User: A phenylalanine sits in a loop of my target, a thioesterase domain-containing protein from Halieaceae, where a 69-residue minibinder lies against it.

The target sequence is MTGRKKQGHFSALNITLVDCGDDWAEMSLTPTAALIGDPSTGALHSGPITTLLDSALGIAASVALPRLGFAPTIDLRVDHLRMANVNEPLIARGEVIRITRNVLFAKGSVRQGDVEIAHAVGNFVRLSDDVLAMAEAHIKQQLDTMENSDES

The starting binder is SRRRRIRRRLRRILERQLRFLDFYERFPDRFEEIAEELGVPLPDGRFRIPRSMIRRKKAFLRSLIRQLS

In silico complex, binder last:
């Protein structure tokens, strides 16, 4: 088992939004030499690709859910189809497949130019706006019971 | 424009997600209690987000909110 401290060291991935609609999102990651995982082939680490996919599917899920749009990832299965290289941006598109009462299903893919690098399917917890609103009200109530009157 | 409207909506969604993650980080057991009280099923009967994942998600959300501002 390898150590995980390097992941925190590389956590500054520059993932940006390209575009989004009502149930989809397109995200970009511009690779750097630091992301090369195999120097002999120039292949990028798979971790950044997985992170980009999770981001794209997660943003797609967020825009598709009315009001709060929070859908934490339950599971993400990624099929890595081809080697990615440092020479072109990684572009991911995620889209919602289905929304049930408690689970949102999404899919997505990553490409460099016209070449598909990976694709994924993911399941996300659907939290209703009422649950989130009640949680927020609970926090506010706890903070208000600690409130003191003062000059400010 | 439609694009500007969608981007404003997304920014608000992400800001609420940050607020929820702050709540969850402080009261992780309380979230499970609220979900049970409302009859919302959780995966495998429990739902626990690792602290390292919370930190990474908050950093990502802040970065994206900045882009959308």
């Amino acid at each position: 088992m390898t150590g995980r401290k390097k992941q925190g060291h590389f956590s500054a991935l520059n993932i940006t939004l390209v575009d989004c609609g009502d149930d989809w999102a397109e995200m970009s990651l511009t690779p750097t030499a630091a992301l090369i995982g195999d120097p002999s082939t120039g292949a990028l680490h798979s971790g950044p690709i997985t992170t980009l996919l999770d981001s794209a599917l997660g943003i797609a899920a967020s825009v598709a859910l009315p009001r709060l749009g929070f859908a934490p990832t339950i599971d993400l299965r990624v099929d890595h189809l081809r080697m990615a290289n440092v020479n072109e941006p990684l572009i991911a598109r995620g889209e919602v497949i289905r929304i049930t009462r408690n689970v949102l299903f999404a899919k997505g893919s990553v490409r460099q130019g016209d070449v598909e690098i990976a694709h994924a399917v993911g399941n996300f917890v659907r939290l209703s706006d009422d649950v989130l609103a009640m949680a927020e009200a609970h926090i506010k109530q706890q903070l208000d019971t600690m409130e003191n009157s003062d000059e400010s | 424009s439609r694009r500007r409207r969608i981007r404003r909506r997304l920014r608000r969604i992400l800001e609420r997600q940050l607020r929820f993650l702050d709540f969850y980080e402080r009261f992780p057991d309380r979230f499970e209690e609220i979900a049970e009280e409302l009859g919302v099923p959780l995966p495998d009967g429990r739902f626990r987000i690792p602290r390292s994942m919370i930190r990474r998600k908050k950093a990502f959300l802040r970065s994206l909110i900045r882009q959308l501002s």

Model: That is target F70, touched by the binder's first helix. All structures here are modelled, so every effect on binding is a prediction, not a measurement.

User: Binder F31, in the second helix, has no steady target contact. Is F31->P predicted to bind more strongly than the starting design?

Model: No, predicted binding is about the same. Proline makes no steady contact either, which may explain the tolerance, although the pose shifts. The start remains the running best.

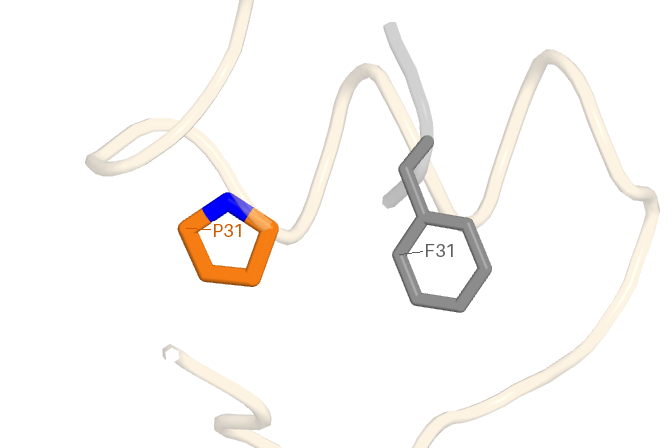
F31->P, with the old binder laid onto the new pose, the old side chain gray, the new one orange, and no target residue (otherwise blue) near enough to draw. These views use one predicted model apiece and draw its polar contacts as dashes; the text goes by what most predictions agree on, which may be fewer bonds.

User: Binder R9, in the first helix, hydrogen-bonds to the backbone of target V63. With R9->Q, does the modelled hold change?

Model: Yes, it is predicted to loosen. Glutamine makes no steady contact, probably because it lacks arginine's reach.

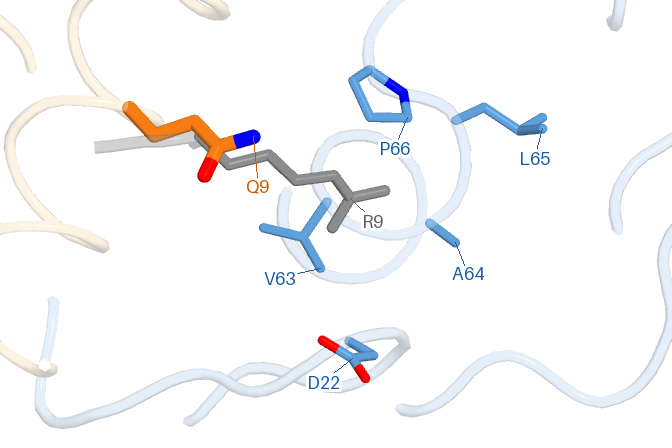
R9->Q near target V63, A64 and P66.

User: Binder F20, also in the first helix, rests on target F70 and L132. Is F20->L a stronger binder in the predictions?

Model: Yes, it is predicted to be stronger and becomes the running best. Leucine contacts target F70 and E136, while binder Y24 and F31 also settle against F70. Removing the rigid ring may let these neighbors fit better.

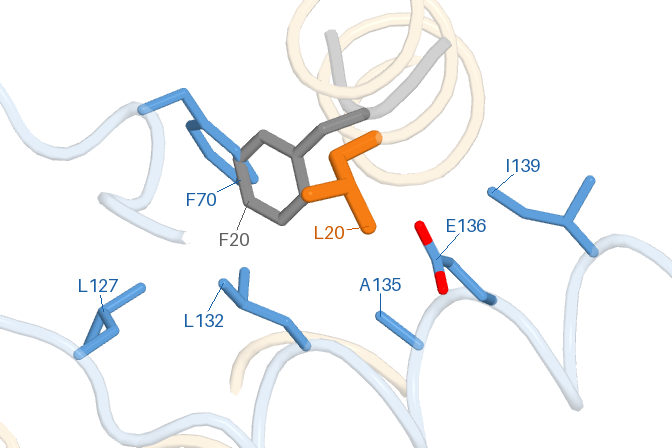
F20->L among target F70, L132 and E136.

User: Returning to binder R9 and its bond to the target V63 backbone, should R9->F bind more tightly than the running best?

Model: No, far less tightly by prediction, and no reliable pose emerges. Phenylalanine cannot donate that bond, so both replacements suggest a need for a long polar side chain.

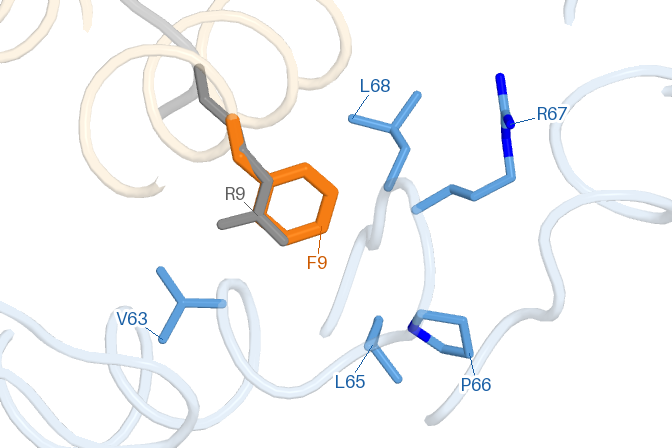
R9->F near target V63, P66 and L68.

User: Binder R16, in the first helix, forms a salt bridge with target E136 but lies near the positive target R67. Does R16->L strengthen predicted binding?

Model: No, predicted binding weakens. Leucine touches target L68 and E136 in a shifted pose, and binder L21 leaves target F70. The salt bridge apparently outweighs any repulsion.

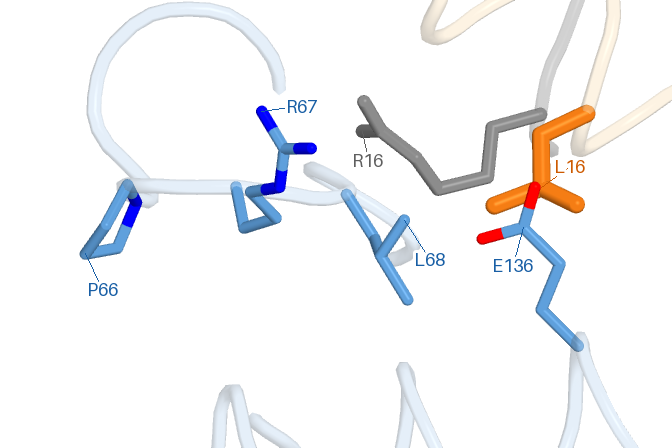
R16->L near target R67, L68 and E136.

User: Binder Q67, in the third helix, lies against target T16. If we swap in Q67->W, does the modelled grip change?

Model: Yes, the predicted grip is much poorer, with no trustworthy pose. Tryptophan may be too bulky beside this target strand, though there are no contacts to confirm that.

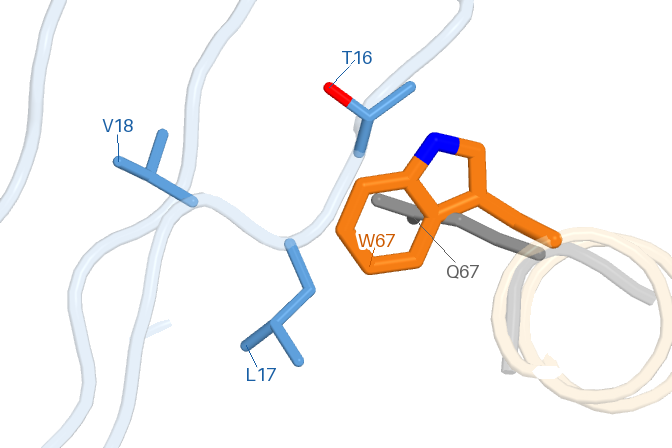
Q67->W laid onto the earlier design's pose, beside target T16, L17 and V18.

User: Binder R7, in the first helix, grazes target L17, and binder V40, in the loop after the second helix, has no steady contact. Is R7->F + V40->I predicted to be stronger?

Model: Yes, it is computed to be stronger, and both mutations join the running best. The pose shifts, with F7 against target L17 and C20, and I40 against target L127 and V131. Each plausibly buries more nonpolar surface, but neither can be credited alone.

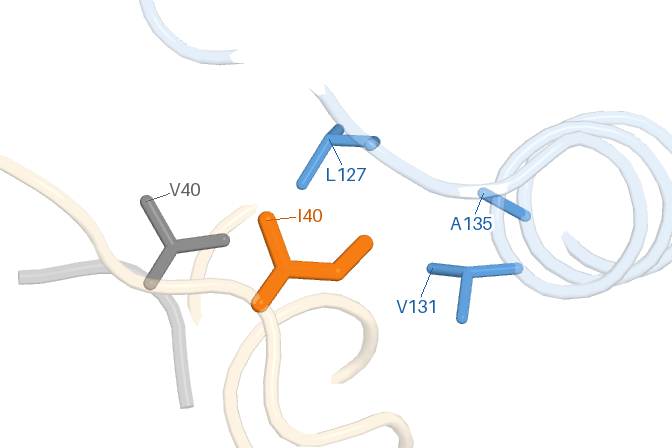
V40->I, with the old binder laid onto the new pose, near target L127, V131 and A135.

User: Binder I6, in the first helix, touches target C20 and G21. Is I6->H expected to bind more tightly?

Model: No, about as tightly in the model, so I6 stays. Histidine keeps those contacts and hydrogen-bonds to target D22, while binder R2 pairs with target D19. These polar additions may do little more than replace bonds to water.

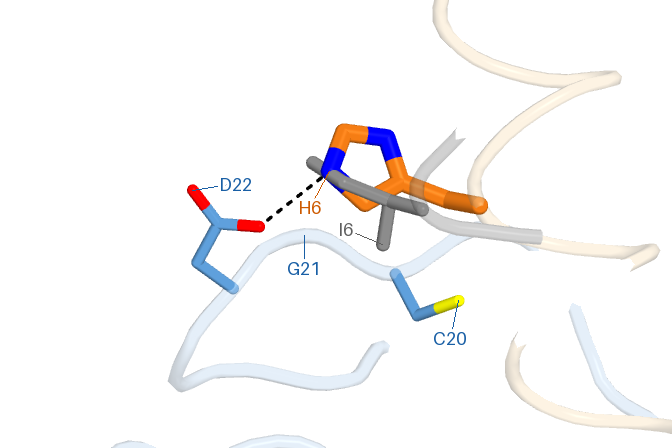
I6->H beside target C20, G21 and D22.

User: Binder R30, in the second helix, leans on and hydrogen-bonds to target Q142. Does R30->S bring stronger predicted binding?

Model: No, binding is predicted to weaken. Serine has no steady contact and is probably too short to reach that target helix.

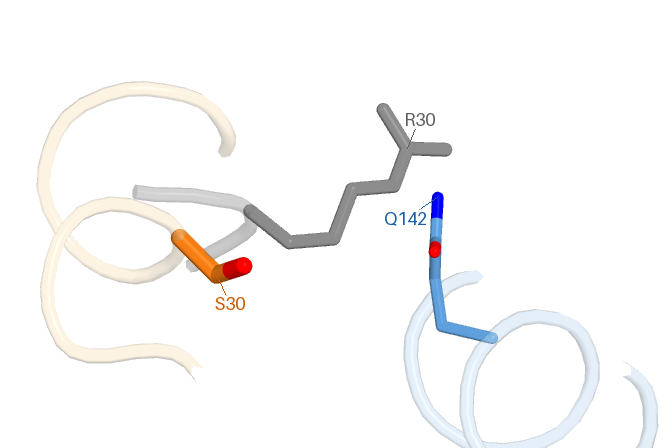
R30->S near target Q142.

User: Binder F7 covers target L17 and C20, while binder Q67 touches L17 and hydrogen-bonds to its backbone. Does F7->Y + Q67->M alter the modelled hold?

Model: Yes, the predicted hold is far weaker. Tyrosine keeps target C20 and bonds to D19 but leaves L17. Methionine touches target T16 and L17 without the backbone bond. Either change could be responsible, though both designs replacing Q67 fare badly.

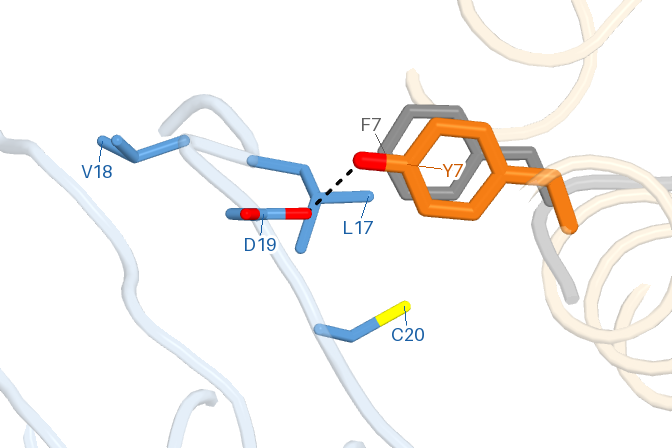
F7->Y near target L17, D19 and C20.

User: Binder L64, in the third helix, nestles against target T16, M27 and I59. Is L64->M a stronger binder by prediction?

Model: No, it is predicted to be weaker. Of those partners, methionine keeps only M27. Branched leucine probably fills this hydrophobic patch better than a flexible, unbranched chain.

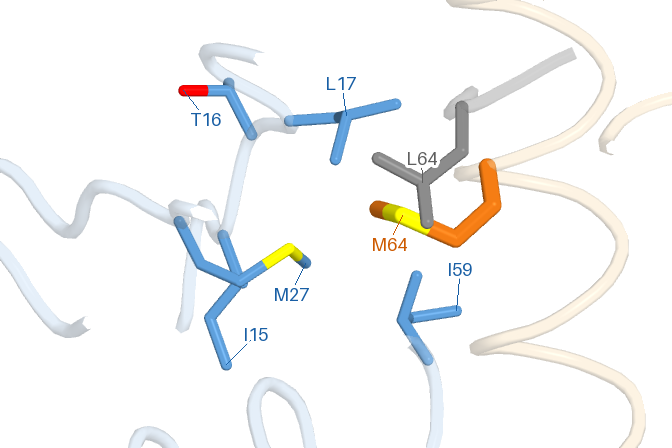
L64->M among target T16, M27 and I59.

User: Binder L20 now sits against target G69 and F70. Does L20->R bind more tightly in the model?

Model: Yes, it is predicted to bind more tightly and becomes the running best. In a shifted pose, arginine forms salt bridges with target D129 and E136 and lies along L132 and A133. Binder R16 also pairs with D129. Flexibility may help here, as with leucine, and the positive tip likely suits the acidic neighbors.

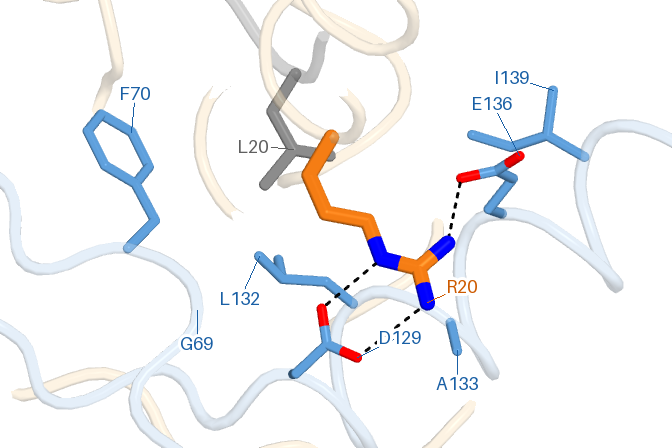
L20->R among target F70, D129, L132 and E136.

User: Binder Q17, in the first helix, touches target G69 and hydrogen-bonds to S62 and the L68 backbone. Binder S52, in the third helix, has no steady contact. Does Q17->N + S52->E strengthen predicted binding?

Model: No, predicted binding weakens greatly. Asparagine only brushes the same target residues, and glutamate makes no steady contact. The lost hydrogen bonds are a plausible cause, but this pair cannot settle it.

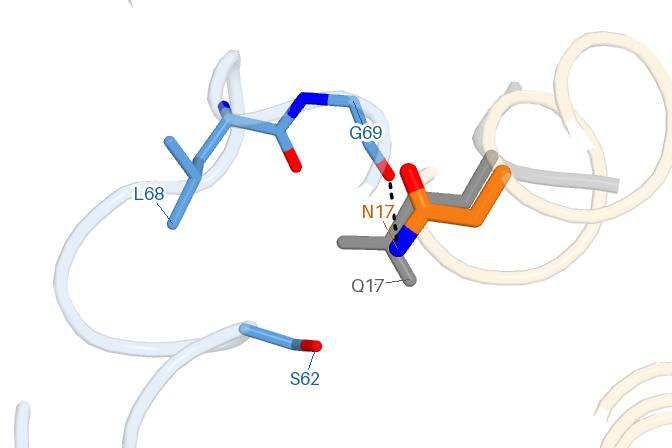
Q17->N near target S62, L68 and G69.

User: With Q17->N alone, at the position bonded to target S62 and L68, does the modelled hold differ from the running best?

Model: Yes, it is again predicted to be far weaker. Asparagine touches target G69 but makes neither hydrogen bond. Its amide sits on a chain one carbon shorter, so reach is the likely problem.

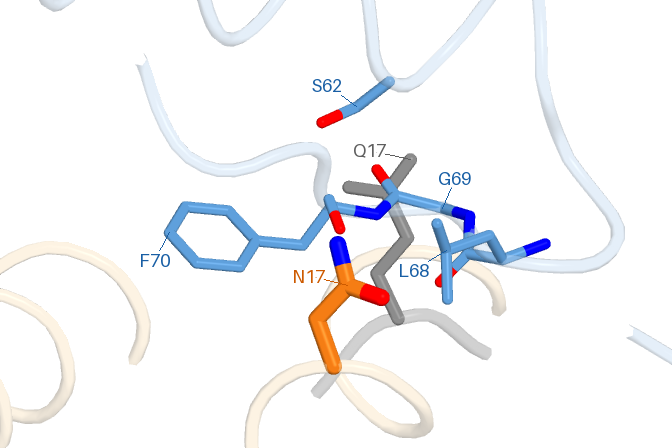
Q17->N on its own, near target S62, L68, G69 and F70.

User: And is S52->E alone, where binder serine has no steady partner, predicted to be stronger?

Model: No, it is roughly equivalent in the predictions, and S52 stays. Glutamate finds no steady partner either, which points to Q17->N as the cause of the pair's loss.

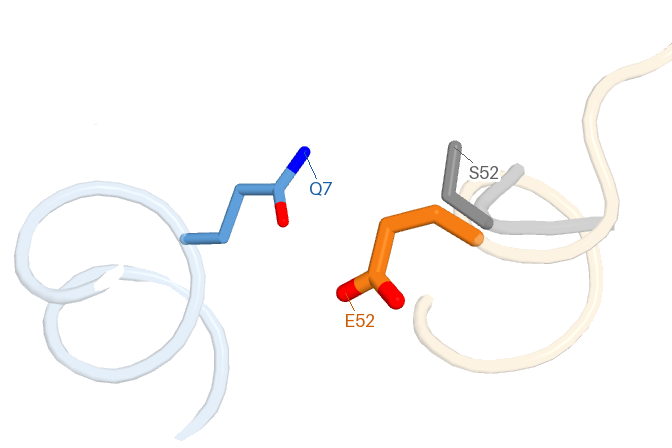
S52->E near target Q7.

User: Binder R19, in the first helix, has no steady contact, while binder I40 rests on target V131 and M134. Should R19->Q + I40->N bind more tightly?

Model: No, far less tightly by prediction. Glutamine makes no steady contact, and asparagine merely skims target V131, L127 and their surroundings. The pose shifts, and binder R16 loses target D129. A polar amide probably suits this nonpolar patch poorly, but neither mutation is isolated.

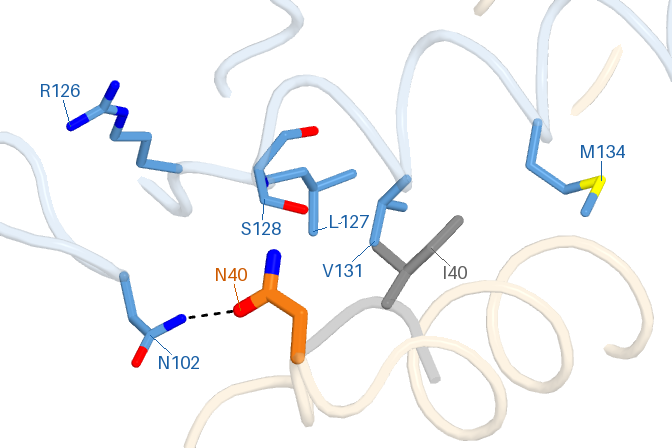
I40->N near target L127, V131 and M134.

User: Which design is best overall?

Model: The one carrying R7->F + F20->R + V40->I, reached by way of leucine at position 20. It is predicted to bind far better than the start, with a confidently modelled interface.

Its sequence is SRRRRIFRRLRRILERQLRRLDFYERFPDRFEEIAEELGIPLPDGRFRIPRSMIRRKKAFLRSLIRQLS

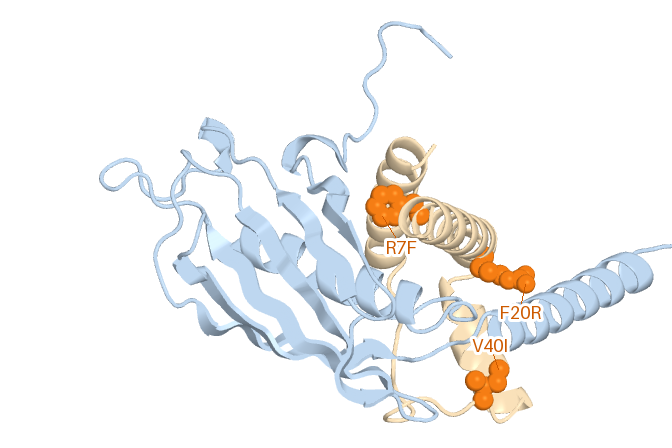
The whole final complex, with the target pale blue, the binder pale orange and side chains that differ from the start as orange spheres.

User: What does this target want from a binder?

Model: The predictions favor long polar side chains along the first helix: glutamine at binder position 17 for target S62 and the L68 backbone, and arginines at 16 and 20 for the acidic D129 and E136. They also favor arginine at 30, reaching target Q142, and at 9, although the final model shows no steady contact to explain R9.

Nonpolar patches appear to want binder L64 against target L17, M27 and I59, along with F7 against L17 and C20, and I40 against V131 and M134, the last two supported only in combined designs. Binder Q67 supplies a backbone bond to target L17. Binder L21, I49 and K57 cover target F70, but none is varied here.

The predictions argue against shortening residues 9, 17 or 30, removing the charge at 16, aromatic bulk at 9 or 67, and methionine at 64. Less certainly, they disfavor a polar residue at 40. The mutations at 6, 31 and 52 make little predicted difference.